Q: The target is a DUF3828 domain-containing protein from Idiomarinaceae: MGHKTSQENQSKMHAALSFYYAIYREGDINKAKSFTTDRLAKLLTHYGSASAIQRYVLNRYFDSVEIEIDPTSFTQYLNRENEQRVTLVFQGTYNGEQVKDRRDIVLVREKEGWLVDQILDPRYRP

The starting design is a 63-residue minibinder: SPISPILMEYIRRQIAKYQIAKQNSPDGKLSKEQREMLREFLENLEDNGVSEDLLEKIRELLQ

Structure prediction before any mutation:
């Protein structure tokens, strides 16, 4: 009964994790776009591939990666209504070396689900 | 009712992380900061639709 439509209640965690894993593990920008607002989807379409997004939007590569959501980040920021800023923590490898990174995103609630709307600069934290 | 494989994998890695943190602590316990993070993690899972049954199992694994 809770699965009446394909757009019903996509959670914040699912959207955030699925978006980045579509880019970093699957290399599938069409799947990544399904977790984004139209605004971010236009940006992804402009670059055209997961590798271009990694180079020009994210400026971060991984050969393998595990992603965590900093649980305290859910309450760390003042959010507008229907917005949620969260911090993602990336732990992975590139060219045999350990790579660790942090990146904030802004999720927005549309219709019945949460979507990634913005990828913030890593130095956006005060 | 089924949790996506991505979210389930994430939950399992977080459990392992907190279990390792307990094992590596001098008194076998999470630090005050780690317990605060764990509390927030569980609240966020609940807010993201994780069942009370699974939350209870996670609490049992992490004491």
């Amino acid at each position: 009964m809770g699965h009446k439509t394909s757009q019903e209640n996509q959670s914040k965690m699912h959207a955030a994790l699925s978006f980045y894993y579509a880019i970093y593990r699957e290399g599938d920008i069409n799947k990544a776009k399904s977790f984004t607002t139209d605004r971010l989807a236009k940006l992804l379409t402009h670059y055209g591939s997961a590798s271009a997004i990694q180079r020009y939007v994210l400026n971060r590569y991984f050969d393998s990666v595990e992603i965590e959501i900093d649980p305290t980040s859910f309450t760390q920021y003042l959010n507008r209504e229907n917005e949620q800023r969260v911090t993602l923590v990336f732990q992975g490898t590139y060219n045999g070396e350990q790579v660790k990174d942090r990146r904030d995103i802004v999720l927005v609630r549309e219709k019945e689900g949460w979507l990634v709307d913005q990828i913030l600069d890593p130095r956006y934290r005060p | 009712s089924p949790i996506s494989p991505i979210l389930m994998e994430y939950i399992r890695r977080q459990i392992a992380k907190y279990q390792i943190a307990k094992q590596n602590s001098p008194d076998g316990k999470l630090s005050k900061e780690q317990r605060e993070m764990l509390r927030e993690f569980l609240e966020n899972l609940e807010d993201n639709g994780v069942s009370e049954d699974l939350l209870e199992k996670i609490r049992e694994l992490l004491q």

How does it sit on the target?

A: All structures and outcomes here are computed predictions, and real binding may differ. On binder helix 1, I6, L7 and Y10 cover target M13, L17 and Y21, while E9, R13 and K17 form salt bridges with target R25, E66 and E68. Helix 2 lies against target M13 and the stretch from P71 to F74.

Q: The first mutant is E33K/E40I, on binder helix 2. Is predicted binding up, down or flat?

A: Far up, making this the baseline. E40 rests on target T72, whereas I40 reaches P71, T72 and T75 in a shifted pose. Isoleucine plausibly suits that ring and those methyl groups better than a carboxylate. Position 33 makes no stable contact either way, but may still contribute.

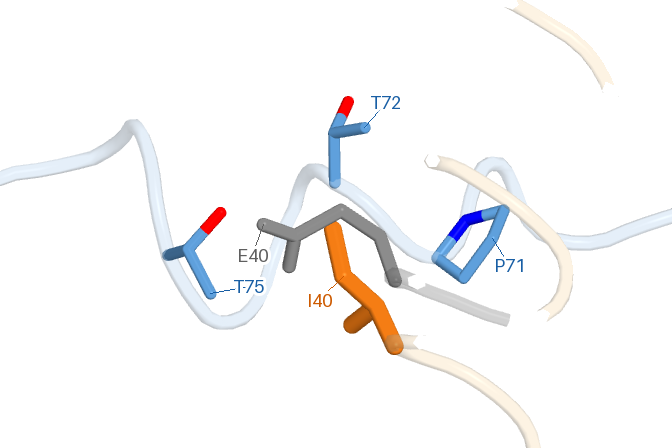
E40I beside target P71, T72 and T75, with the old side chain gray, the new one orange and the target's residues blue. Each close-up shows one of several predicted models, with close polar atoms joined by dashes; the discussion ignores those that don't recur across predictions.

Q: Should R13T/Q14M, on helix 1, be considered a gain-of-binding mutant?

A: No, it is predicted to lose binding. M14 lies against target E68, but the short, neutral T13 gives up arginine's salt bridge to target E66. Either substitution could be responsible.

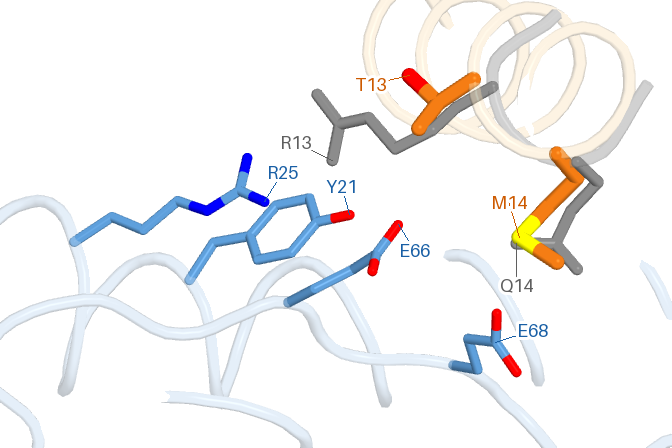
R13T/Q14M with target Y21, R25, E66 and E68.

Q: Does I6W/L7H undermine what the baseline does well?

A: Yes, severely, and no reliable pose is predicted. In the baseline, I6 touches target H14 and Y21, and L7 touches target Q10 and M13. Bulky tryptophan or polar histidine may fit poorly there.

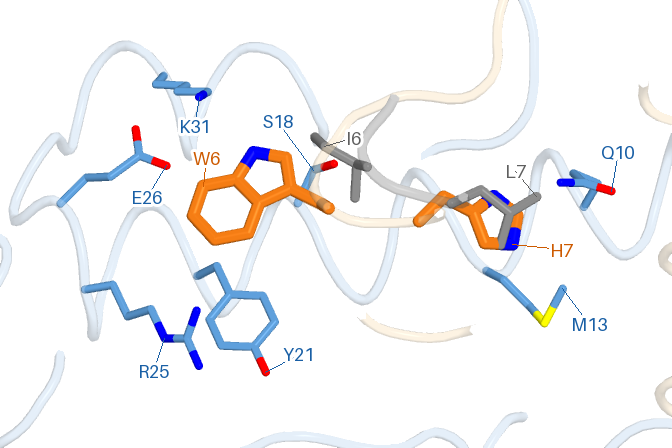
I6W/L7H with target Q10, M13, S18 and Y21.

Q: Up, down or flat after I3T/N48S?

A: Far down, by prediction. Loop position 3 grazes target Q10 either way. N48 hydrogen-bonds to that glutamine and touches target H3 and Q7, while serine meets only target S6, perhaps being too short.

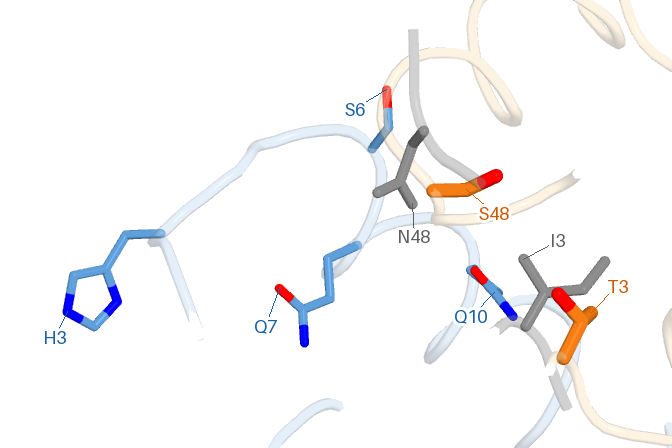
I3T/N48S with target H3, S6, Q7 and Q10.

Q: Does E36M/D47N, on helix 2, gain binding?

A: Yes, a gain is predicted, and it becomes the baseline. M36 brushes target T72, where glutamate has no lasting contact, and N47 keeps the backbone hydrogen bond to target H3. Such similar contacts explain little, though shedding negative charge may help.

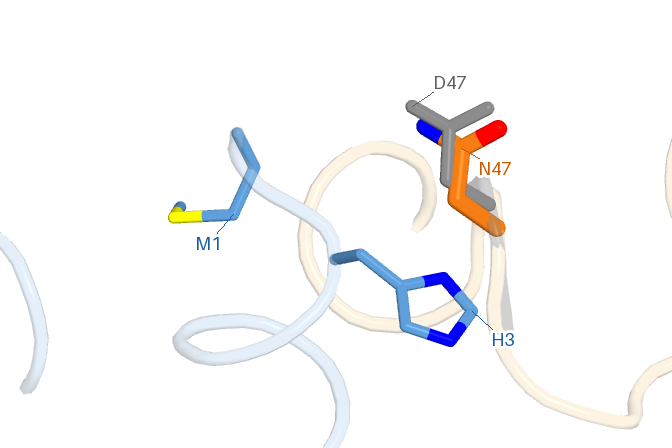
D47N with target M1 and H3.

Q: Does I3F/N47D undermine that progress?

A: Yes, predicted binding falls steeply. F3 leans on target Q10 and D47 retains its bond to target H3, but binder N48 loses a backbone bond to Q10. The restored charge may hurt, though phenylalanine could too.

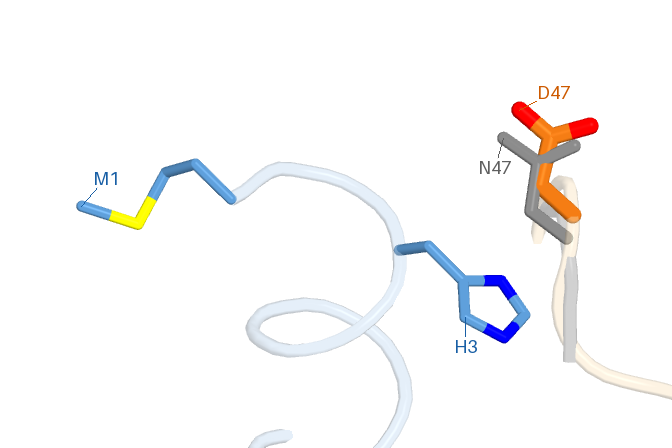
N47D with target M1 and H3.

Q: Which way does binding go with I3L/L45S?

A: Far down in the prediction. Position 3 still skims target Q10, while position 45 loses its backbone hydrogen bond to it, and binder I40 leaves target T72. Serine may support helix 2 less well than leucine.

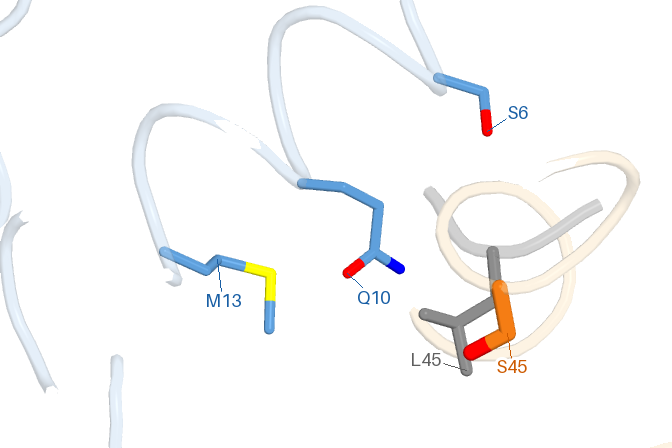
L45S with target S6, Q10 and M13.

Q: Is E9Y/Y10W, on helix 1, a gain-of-binding mutant?

A: No, a large loss is expected. Y9 lies against target R25 without glutamate's salt bridge. W10 still covers target L17, but bonds to the target backbone at I67 instead of I69. The larger ring may seat the binder differently, since N44 and N48 also lose bonds to target Q10.

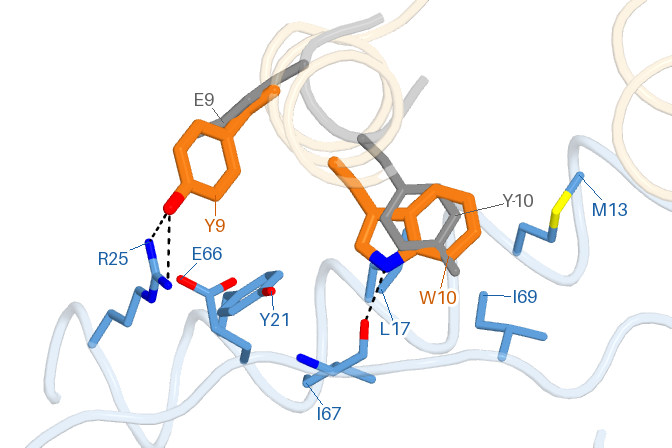
E9Y/Y10W with target L17, R25, I67 and I69.

Q: Does N48L/V50S undercut the baseline?

A: Yes, modelled binding weakens. L48 touches target Q10 but loses asparagine's hydrogen bonds to it, and S50, in the following loop, loses valine's light contact there. As with N48S, the missing amide may matter.

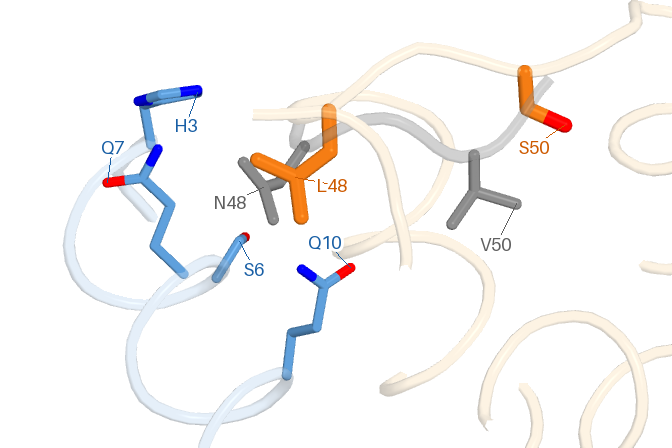
N48L/V50S with target H3, S6, Q7 and Q10.

Q: Up, down or flat for E9Q/M37I?

A: Flat in the prediction, so the baseline stays. I37 meets target P71 as methionine does. Q9 drops the salt bridge to target R25, suggesting that pairing is dispensable.

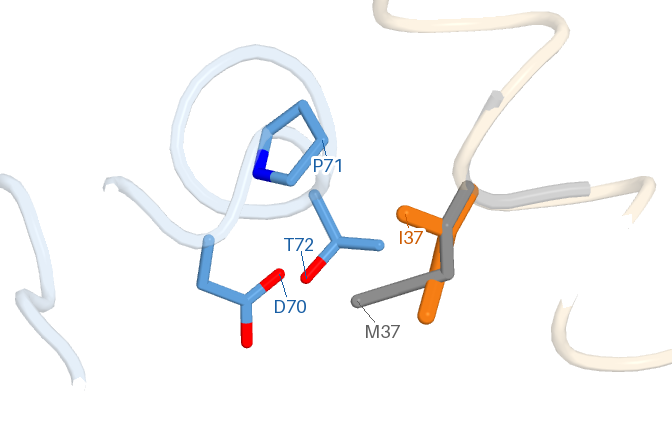
M37I with target D70, P71 and T72.

Q: Does L7A/F41S count as a gain in binding?

A: No, the predicted loss is large, and the pose is uncertain. Alanine shortens the side chain lying on target Q10 and M13, and serine removes a helix 2 ring near target M13 and P71. Lost hydrophobic bulk is a likely cause.

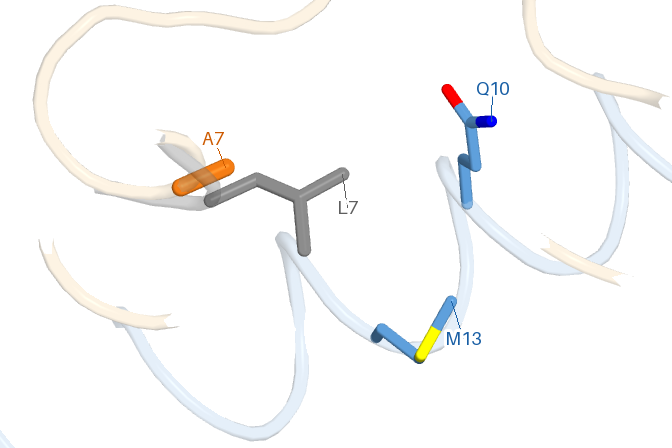
L7A laid onto the earlier design's pose, with target Q10 and M13.

Q: Does L7P/E43R undermine the baseline?

A: Yes, heavily, with no dependable pose predicted. Proline removes leucine's reach toward target Q10 and M13 and may distort helix 1. E43R also reverses a charge beside target M1, so the blame cannot be assigned.

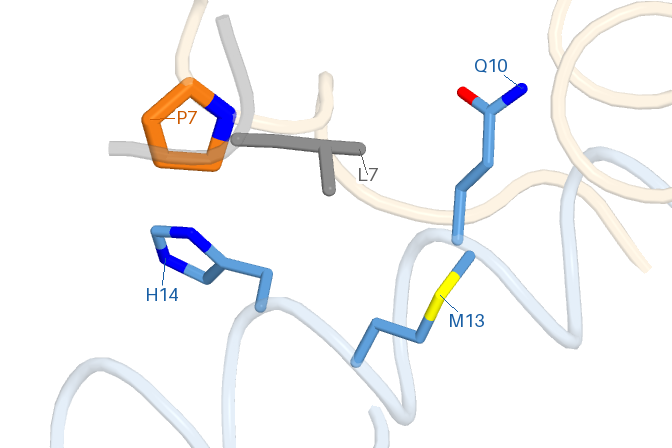
L7P laid onto the earlier design's pose, with target Q10, M13 and H14.

Q: Where does binding go with E9L/F41V?

A: Far down, as modelled. L9 loses the bridge to target R25, and V41 meets target P71 but no longer M13. Since E9Q/M37I tolerates losing that bridge, suspicion falls on the small, branched valine, though leucine is not cleared.

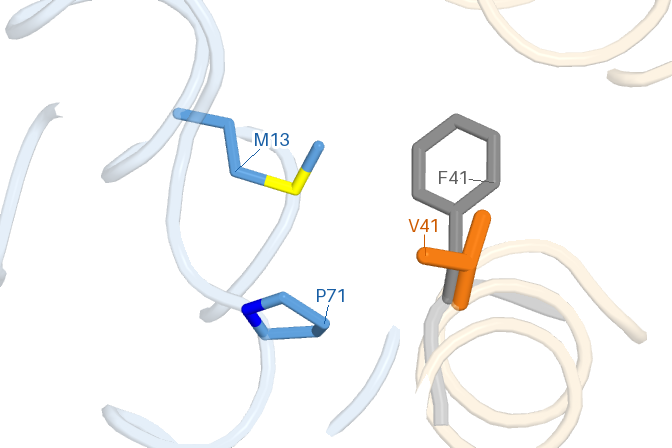
F41V with target M13 and P71.

Q: Should F41L/N44I be considered a gain?

A: Yes, it is expected to gain binding and becomes the baseline. L41 settles against target M13, which phenylalanine only grazes. I44 trades hydrogen bonds with target S6, N9 and Q10 for packing against Q10. The pose shifts, bringing binder Y10 onto target M13 and the backbone of binder S1 and P2 to Q10. Better coverage of the methionine may explain the pair's gain.

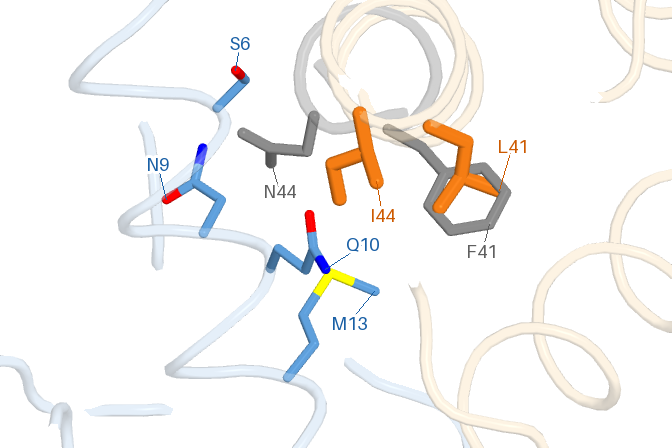
F41L/N44I with target S6, N9, Q10 and M13, the old binder laid onto the new pose.

Q: Does I6N/M37F undermine this arrangement?

A: No, it keeps pace in the prediction, but is not carried forward. N6 still touches target Y21. F37 keeps target M13 and P71 and exchanges I69 for F74 and T75, while binder K33 loses the salt bridge it now makes to target D70. Gains and losses may cancel.

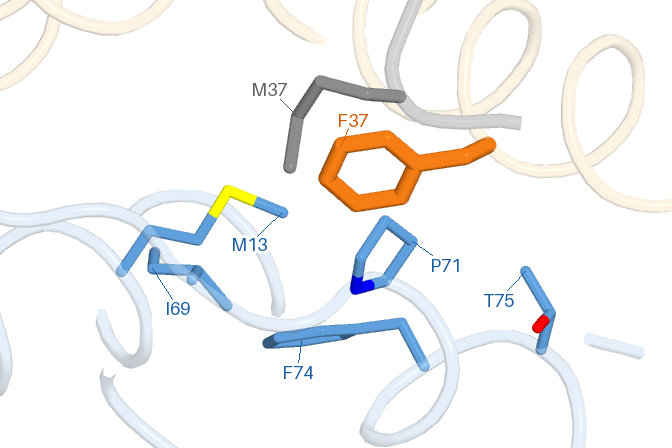
M37F with target M13, I69, P71, F74 and T75.

Q: Up, down or flat with L7Q/K33H?

A: Far down, with no trustworthy pose predicted. Glutamine makes the contact with target M13 polar, and histidine is a poor substitute for lysine's charge beside target D70. Every mutant replacing L7 fares badly, though each carries a second substitution.

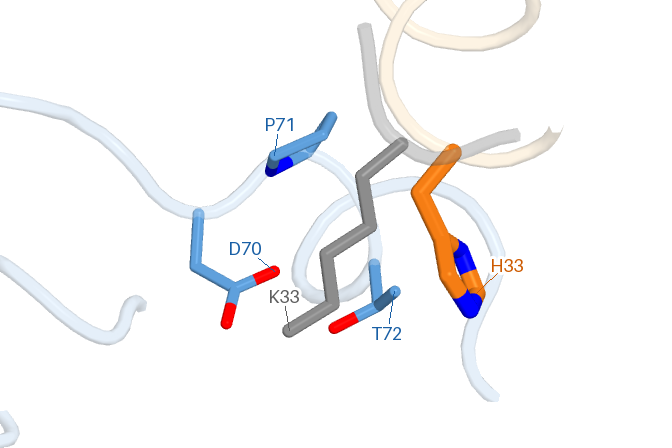
K33H laid onto the earlier design's pose, with target D70, P71 and T72.

Q: Does R13Q/Q14I gain binding?

A: No, the predicted effect is neutral. Q13 loses the salt bridge but still touches target E66 and bonds to the backbone of target I67. I14 replaces a hydrogen bond to target E68 with packing, and binder Y18 supplies a new bond there, perhaps compensating.

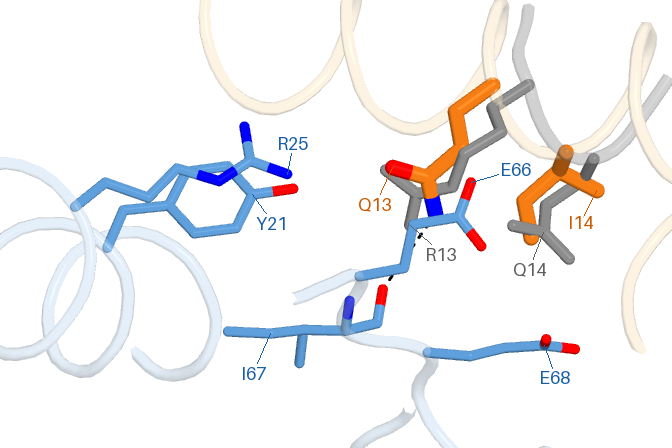
R13Q/Q14I with target E66, I67 and E68.

Q: Does R13V/K33P set the baseline back?

A: No, it is predicted to keep pace, and the baseline stands. V13 only skims target E66, and P33 target P71. The bridges to target E66 and D70 and the bond to I67 all go, so they appear optional. The lost bridge alone is therefore unlikely to explain R13T/Q14M.

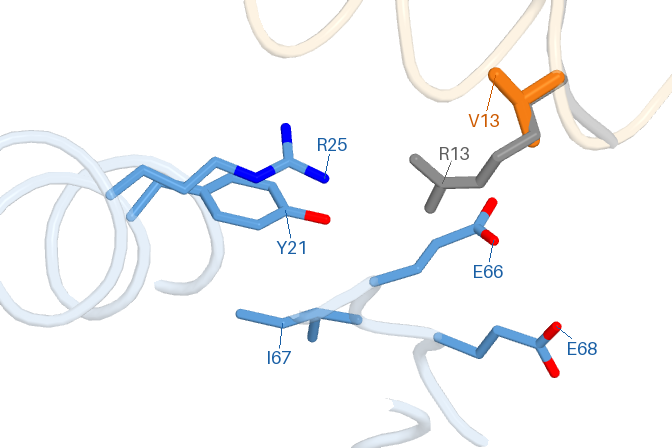
R13V with target E66, I67 and E68.

Q: Is binding up, down or flat after Y10I/I44T?

A: Far down by prediction, with no settled pose. Y10 spans target M13, L17 and I69 and bonds to the I69 backbone, and isoleucine has neither its reach nor its hydroxyl. T44 also offers less nonpolar surface to target Q10, so both may contribute.

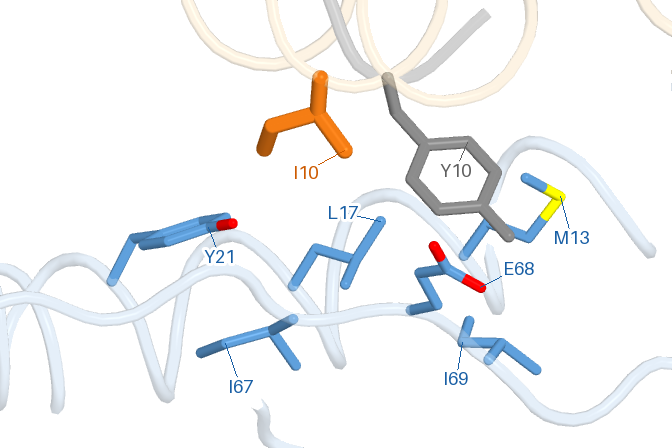
Y10I laid onto the earlier design's pose, with target M13, L17 and I69.

Q: Which design is best overall?

A: The one carrying E33K/E36M/E40I/F41L/N44I/D47N, predicted to bind far better than the start through a confidently modelled interface: SPISPILMEYIRRQIAKYQIAKQNSPDGKLSKKQRMMLRILLEILENNGVSEDLLEKIRELLQ

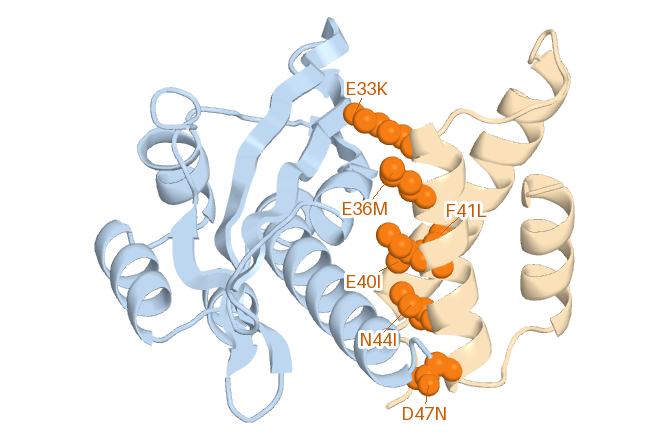
The final complex, with the target pale blue, the binder pale orange and side chains that differ from the start as orange spheres.

Q: What does this target want from a binder?

A: The predictions favor hydrophobic cover over target M13 and P71. Helix 1 supplies L7 and Y10, whose hydrogen bond reaches the target backbone, and helix 2 supplies M36, M37, I40 and L41. Around target Q10, they favor nonpolar I44 and an amide at binder position 48, with L45 and neutral N47 alongside.

Binder positions 6, 9, 13, 14, 33 and 37 accept some substitutions, and the salt bridges to target R25, E66 and D70 look expendable. Because the substitutions come in pairs, single-residue roles remain inferences, but the predictions argue against small or polar residues or proline at 7, replacing Y10 or N48, and shrinking 41 or 45 to side chains as small as serine.